Interviewer: The target is a bacterial transposase IS116/IS110/IS902 C-terminal domain-containing protein.

Target sequence: MGKATAAVLPGIQAHVDWLTQQLTTLDHDLTITIRQSPVWKEQEDLLQSVPGVGPVMSRTVLADLPELGTLTRRQIAALVGVAPFNHDSGTWRGGRTCWGGRAPVRTALYMATLVATRCNPVIRQAYQALCARGKKRKVALVACMRKLLTILNAMLKHRTSWQEHLHSTL

Starting minibinder: SSSEEEAQKQIAYIILTYMLKMLVENNIDLDDELFDQFLDFFFGDDEDNPGIKLLLKLYESGEIQKMMEELKKKQ

The predicted pose of the binder on its target:
Amino acid sequence: MGKATAAVLPGIQAHVDWLTQQLTTLDHDLTITIRQSPVWKEQEDLLQSVPGVGPVMSRTVLADLPELGTLTRRQIAALVGVAPFNHDSGTWRGGRTCWGGRAPVRTALYMATLVATRCNPVIRQAYQALCARGKKRKVALVACMRKLLTILNAMLKHRTSWQEHLHSTL
Amino acid sequence: SSSEEEAQKQIAYIILTYMLKMLVENNIDLDDELFDQFLDFFFGDDEDNPGIKLLLKLYESGEIQKMMEELKKKQ
Repeated sequence: MGKATAAVLPGIQAHVDWLTQQLTTLDHDLTITIRQSPVWKEQEDLLQSVPGVGPVMSRTVLADLPELGTLTRRQIAALVGVAPFNHDSGTWRGGRTCWGGRAPVRTALYMATLVATRCNPVIRQAYQALCARGKKRKVALVACMRKLLTILNAMLKHRTSWQEHLHSTL
Repeated sequence: SSSEEEAQKQIAYIILTYMLKMLVENNIDLDDELFDQFLDFFFGDDEDNPGIKLLLKLYESGEIQKMMEELKKKQ
């Protein structure tokens, strides 16, 4: 009857609000103040050195995932909601919401990873290898999201730009 | 269910726009395979989803291509 619809509408509205915010973040007027930071500019340049990562993805991450580069690989994956199967770790389960984790960042990461399968040799090869092993496309994509996220985390932590030969694993 | 249907269409349109901006930023053309992957990932197998129906109509009519061309001009 209508009860499930009523419970779903607030979640849908929150998702619409987040998506609308991400689109307006791409608007030059909304991000100008944040960009005046020298740290922001350096981090944006590092992130955008990655094939498949442009202004949309880098600005989303810097605005909505300030922890990037400051946490361990496991912690950052858990915070975004792309961690591998570890059901009993309490350290990455904090902050649960009705639609999970850091959903705005996860959505942007999904899109950036899908784009990267077309233009980033490292991500393309990882994706294709998983699909060739029989993994479903969604499963392969989530694994590539985790790979991309952990590379971005390491790049900001160590202040190094994209290095294709060092990221070519599996 | 009219207000929920319109919300689902709005979500689908916004997600598409976000994706198109990323494609344009990376000089990636949208093809049938990529569009299918996009739909599958964000909407799954919910073929009765009003948002999926909207996106399919926009794709089949060539409207998504027009949206991409407009985004390229604003680069």

Designer: Every structure and binding outcome we discuss is computed rather than measured.

Interviewer: The first mutant of the binder has phenylalanine in place of Gln37 and glutamate in place of Phe41. Does that compromise recognition of the target?

Designer: Yes, predicted recognition suffers. In the binder's second helix, Phe37 gains packing but gives up a hydrogen bond to the target's Tyr127. Glu41 keeps the old neighbours but puts a charge against the target's Leu141, which may be costly, though either mutation could be responsible. The starting sequence remains the working design.

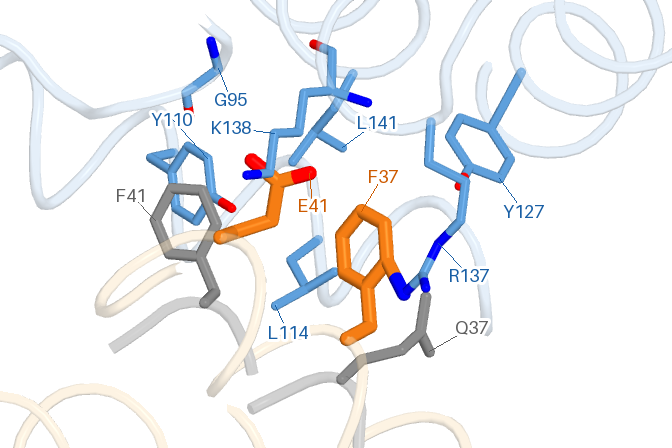
Phenylalanine in place of Gln37 and glutamate in place of Phe41, with old side chains gray, new ones orange, and target residues including Tyr110, Tyr127 and Leu141 blue. Each close-up shows one of several predicted models, with close polar atoms joined by dashes; the discussion ignores those that don't recur across predictions.

Interviewer: Rate leucine in place of Asp36: helps, hurts, or neutral?

Designer: Neutral, as modelled. Asp36, in the second helix, forms a salt bridge with the target's Arg137, while leucine finds no lasting partner. That bridge seems to contribute little, and the mutation is not kept.

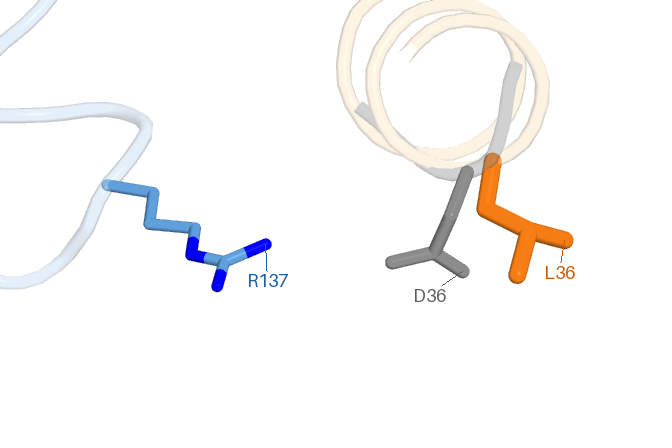
Leucine in place of Asp36, shown with the target's Arg137.

Interviewer: With tryptophan in place of Asn26, is this a worse binder than the working design?

Designer: Yes, it is predicted to bind far worse. Asn26, in the first helix, hydrogen-bonds to the backbone of the target's Gly52 and rests against that residue and Val115. The mutant cannot be placed reliably on the target, so I can only infer that the bulky ring fits poorly there.

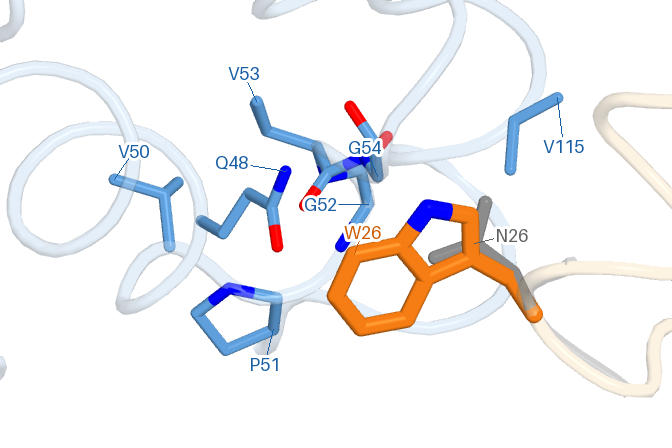
Tryptophan in place of Asn26, overlaid on the earlier design's pose beside the target's Gly52 and Val115.

Interviewer: How does a mutant with tryptophan in place of Tyr18 and aspartate in place of Asn26 stack up against the working design?

Designer: Behind it on predicted binding. Trp18, in the first helix, loses tyrosine's hydrogen bond to the target's Thr60 and its packing against Gln22, Leu23 and Met111. Asp26 loses the bond to the target's Gly52, perhaps because its side chain lacks a hydrogen-bond donor. Either loss could matter.

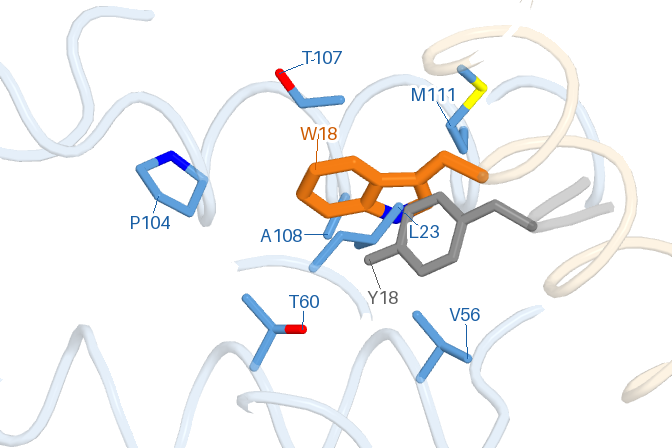
Tryptophan in place of Tyr18, among the target's Leu23, Val56, Thr60 and Met111.

Interviewer: Do tryptophan in place of Ala7 and glutamine in place of Phe41 compromise recognition?

Designer: Yes, modelled recognition is compromised. Ala7, in the first helix, only grazes the target's Ile12, whereas tryptophan reaches its Val8, Gln13 and Val16. Gln41 hydrogen-bonds to the target's Tyr110 but leaves Lys138. Losing the ring at 41 may outweigh the gains, though the two effects cannot be separated.

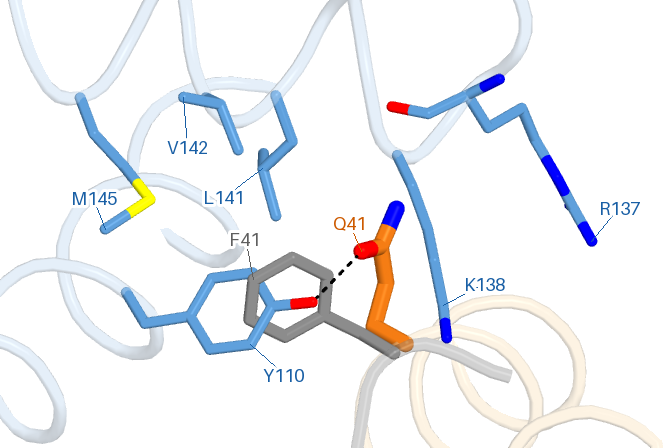
Glutamine in place of Phe41, near the target's Tyr110, Lys138 and Leu141.

Interviewer: Does tryptophan in place of Ala7, paired with methionine in place of Asn26, help, hurt, or do neither?

Designer: It hurts predicted binding badly. No trustworthy bound arrangement emerges, so there are no new contacts to read. Since the previous mutant docks with Trp7, I suspect Met26, which cannot reproduce asparagine's hydrogen bond to the target's Gly52.

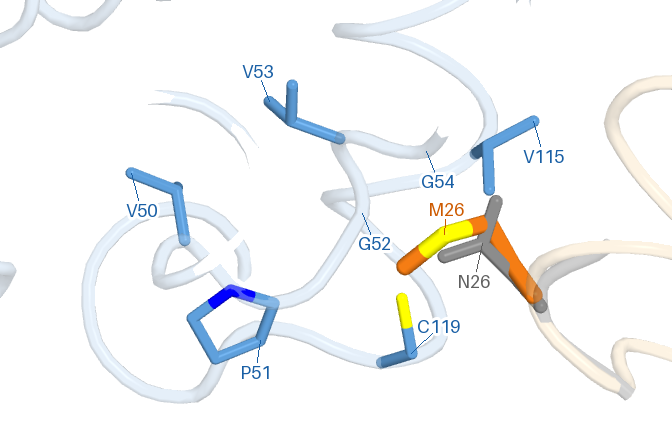
Methionine in place of Asn26, overlaid on the earlier design's pose near the target's Gly52, Val115 and Cys119.

Interviewer: Is binding worse with phenylalanine in place of Glu4 and valine in place of Ile15?

Designer: No, it is expected to be about the same. Both lie in the first helix. Phe4 drops a hydrogen bond to the target's Thr5, and the shorter Val15 keeps the target's Met111 but loses Leu19. New packing farther along the helix may compensate. Neither mutation is carried forward.

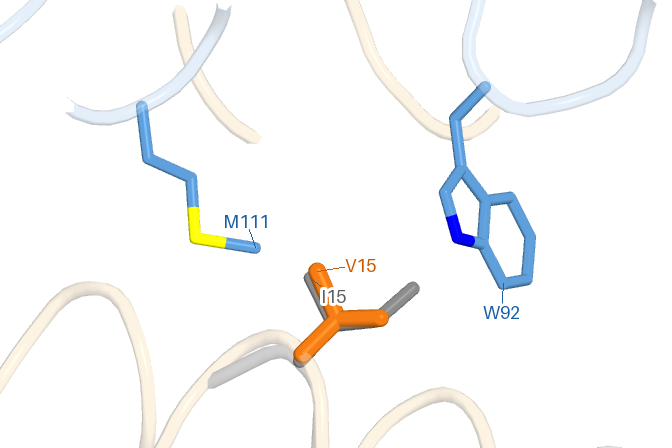
Valine in place of Ile15, with the old binder overlaid on the new pose, near the target's Trp92 and Met111.

Interviewer: Where do leucine in place of Gln37 and tyrosine in place of Phe41 leave a mutant relative to the working design?

Designer: Far ahead on predicted binding, and it becomes the working design. Leu37 gives up the hydrogen bond to the target's Tyr127, keeps Leu114 and Arg137, adds Leu141, and makes a backbone hydrogen bond with Tyr110. Tyr41 stays against the target's Tyr110 but leaves Lys138 and Leu141. Leucine plausibly suits this largely nonpolar patch better than glutamine, but the credit belongs to the pair.

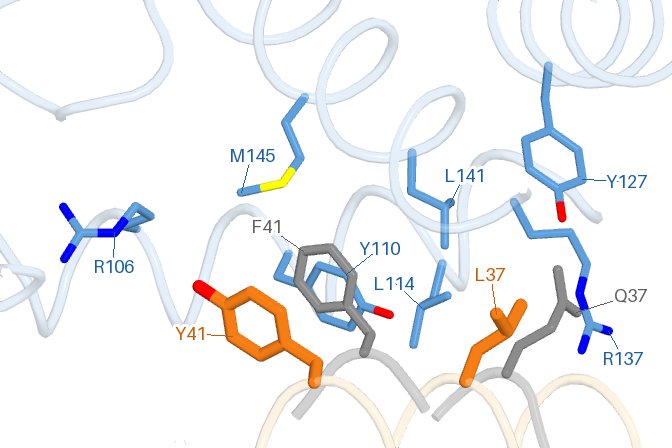
Leucine in place of Gln37 and tyrosine in place of Phe41, with the target's Tyr110, Leu114, Arg137 and Leu141.

Interviewer: Does isoleucine in place of Met22 compromise recognition?

Designer: Yes, severely, according to the prediction. From the first helix, Met22 nestles among the target's Val56, Met57, Ala108, Met111 and Ala112. Isoleucine picks up Val115 there but misses Met57 and both alanines. A shorter, branched side chain probably cannot reach as deeply as flexible methionine.

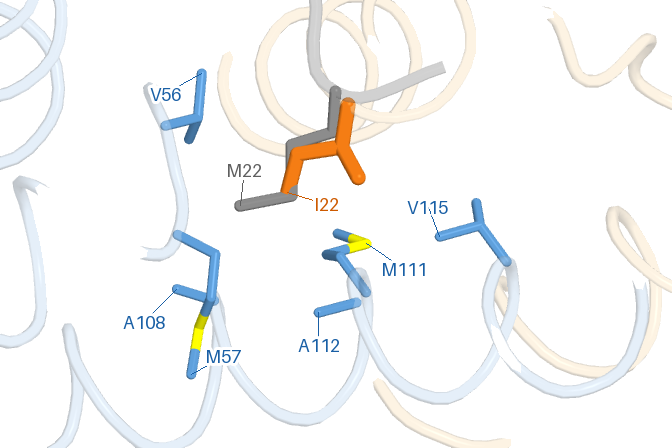
Isoleucine in place of Met22, among the target's Val56, Met57, Ala108, Met111 and Ala112.

Interviewer: How would you rate tryptophan in place of Tyr41: helpful, harmful, or neutral?

Designer: Very harmful to computed binding. Tyr41 leans on the target's Tyr110, while the mutant has no dependable placement to inspect. The larger ring may not fit, which suggests that being aromatic is not enough.

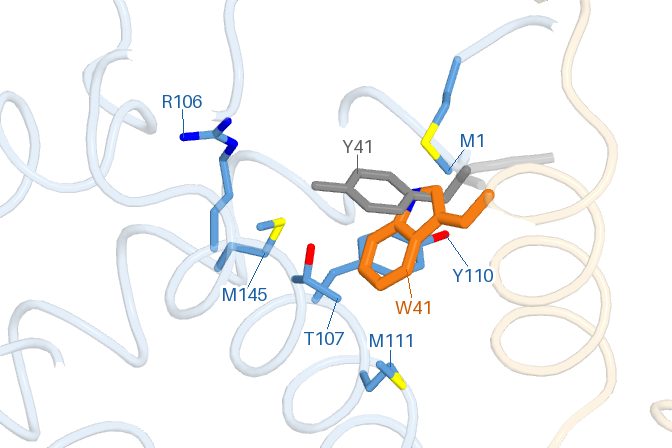
Tryptophan in place of Tyr41, overlaid on the earlier design's pose near the target's Arg106, Thr107 and Tyr110.

Interviewer: Is the binder worse with lysine in place of Leu37 and phenylalanine in place of Tyr41?

Designer: Yes, its predicted binding is far worse. The binder shifts, and Lys37 touches only the target's Tyr127, abandoning leucine's partners. The binder's Asp40 also loses its salt bridge to the target's Lys138. Phe41 recovers its original contacts, so a charged lysine at the nonpolar patch is the likelier cause, though it is not tested alone.

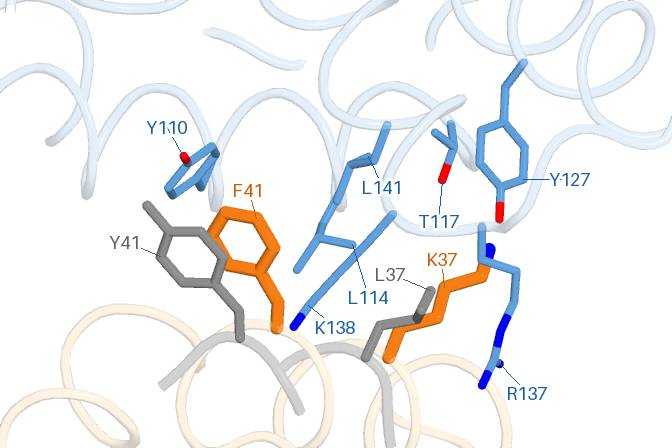
Lysine in place of Leu37 and phenylalanine in place of Tyr41, with the target's Tyr110, Leu114, Tyr127 and Lys138.

Interviewer: How does a mutant with tyrosine in place of Ile14 and histidine in place of Leu37 compare with the working design?

Designer: It falls far behind in modelled binding. The binder moves here too. Tyr14, in the first helix, keeps the target's Leu23 but loses Leu19. His37 retains leucine's partners and adds a hydrogen bond to the target's Tyr110. With gains and losses elsewhere as well, the contacts do not explain so large a drop.

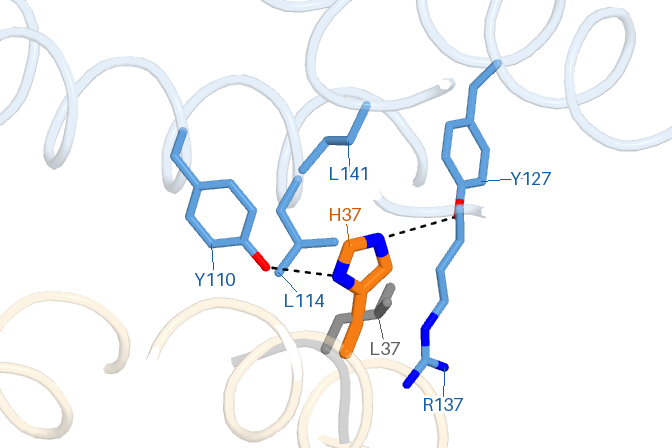
Histidine in place of Leu37, among the target's Tyr110, Leu114, Arg137 and Leu141.

Interviewer: Is recognition compromised by tyrosine in place of Met22?

Designer: Yes, it is predicted to be much poorer. Tyrosine keeps the target's Val56, Met111 and Ala112 but, like isoleucine, misses Met57 and Ala108. The binder's Glu25 also loses its packing and hydrogen bond with the target's Val56. The rigid ring may fit the pocket badly and displace that neighbour.

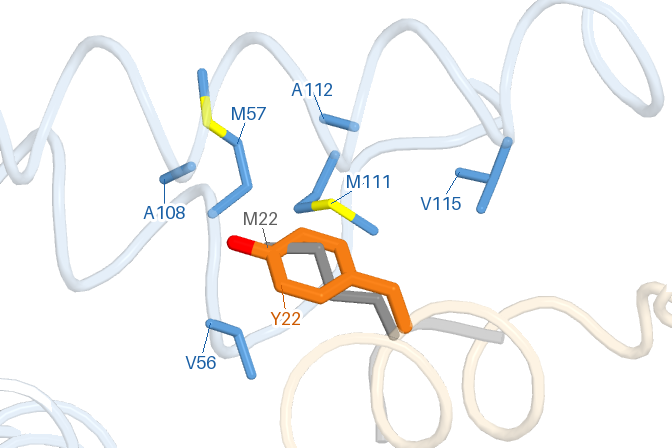
Tyrosine in place of Met22, with the target's Val56, Met57, Ala108 and Met111.

Interviewer: Rate phenylalanine in place of Met19: helps, hurts, or neutral?

Designer: It helps predicted binding and joins the working design. Before and after, this first-helix position lies against the target's Met111 and Leu114, so the contacts alone do not explain the gain. A broad, less flexible ring may cover that nonpolar surface better.

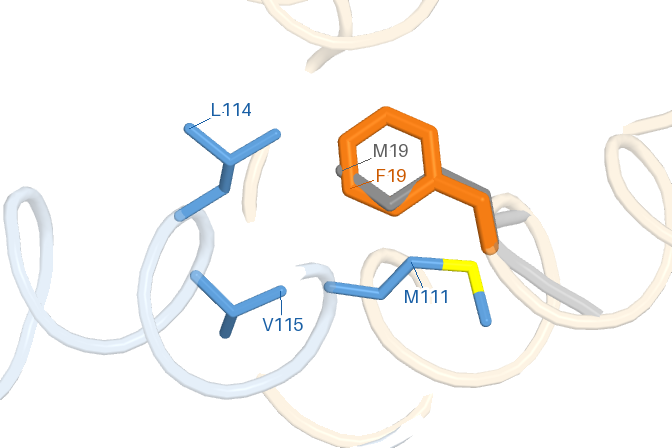
Phenylalanine in place of Met19, with the old binder overlaid on the new pose, beside the target's Met111, Leu114 and Val115.

Interviewer: With tyrosine in place of Ile28 and glutamate in place of Asp45, how does the mutant stack up?

Designer: Behind the working design on computed binding, so neither mutation stays. Both sit in loops. Ile28 touches the target's Arg118 and Cys119, but tyrosine keeps only Arg118. Asp45 just brushes the target's Arg93, and glutamate has no persistent contact. The lost packing at 28 seems the likelier cause, though the pair leaves that open.

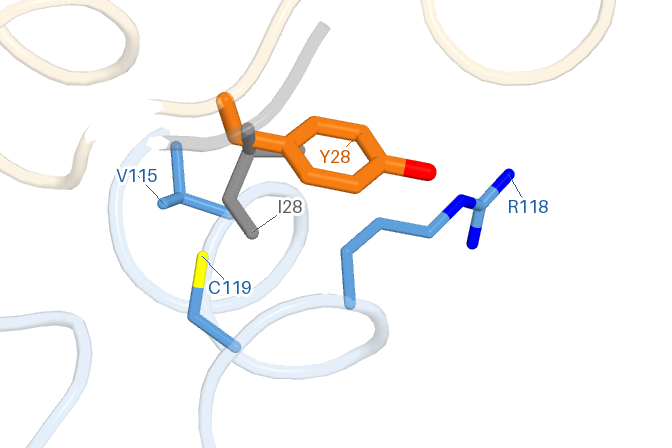
Tyrosine in place of Ile28, near the target's Val115, Arg118 and Cys119.

Interviewer: Which design comes out best overall?

Designer: The one with phenylalanine in place of Met19, leucine in place of Gln37 and tyrosine in place of Phe41. It is predicted to bind far better than the start, with a confidently modelled interface.

Its sequence: SSSEEEAQKQIAYIILTYFLKMLVENNIDLDDELFDLFLDYFFGDDEDNPGIKLLLKLYESGEIQKMMEELKKKQ

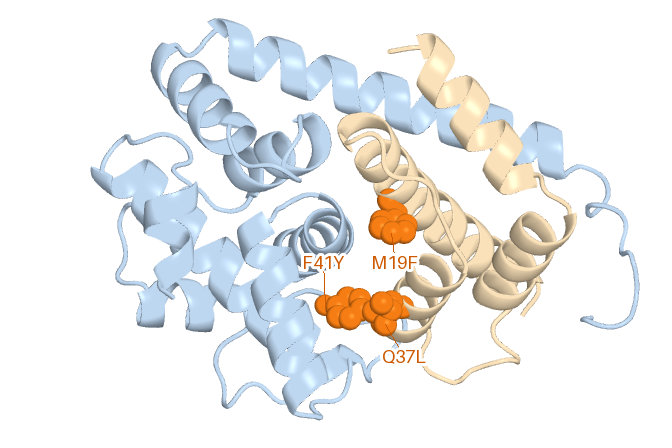
The whole final complex, with the target pale blue, the binder pale orange, and side chains that differ from the start as orange spheres.

Interviewer: What does this target want from a binder?

Designer: The predictions favor well-fitted nonpolar side chains from both helices over the target's Tyr110, Met111, Leu114 and Val115. On the binder's first helix, that means phenylalanine at 19 and flexible methionine at 22, reaching the target's Met57 and Ala108. Alongside them, the binder's Tyr18 adds packing, while Glu25 and the compact Asn26 hydrogen-bond to the target's backbone. They also favor keeping Ile28 in the loop and pairing leucine at 37 with tyrosine at 41 on the second helix. Binder positions 4, 15 and 36 appear more forgiving.

They disfavor isoleucine or tyrosine at 22 and tryptophan at 26 or 41. Less certainly, because the evidence comes from paired mutations, they argue against aspartate or methionine at 26, lysine or histidine at 37, and glutamate or glutamine at 41.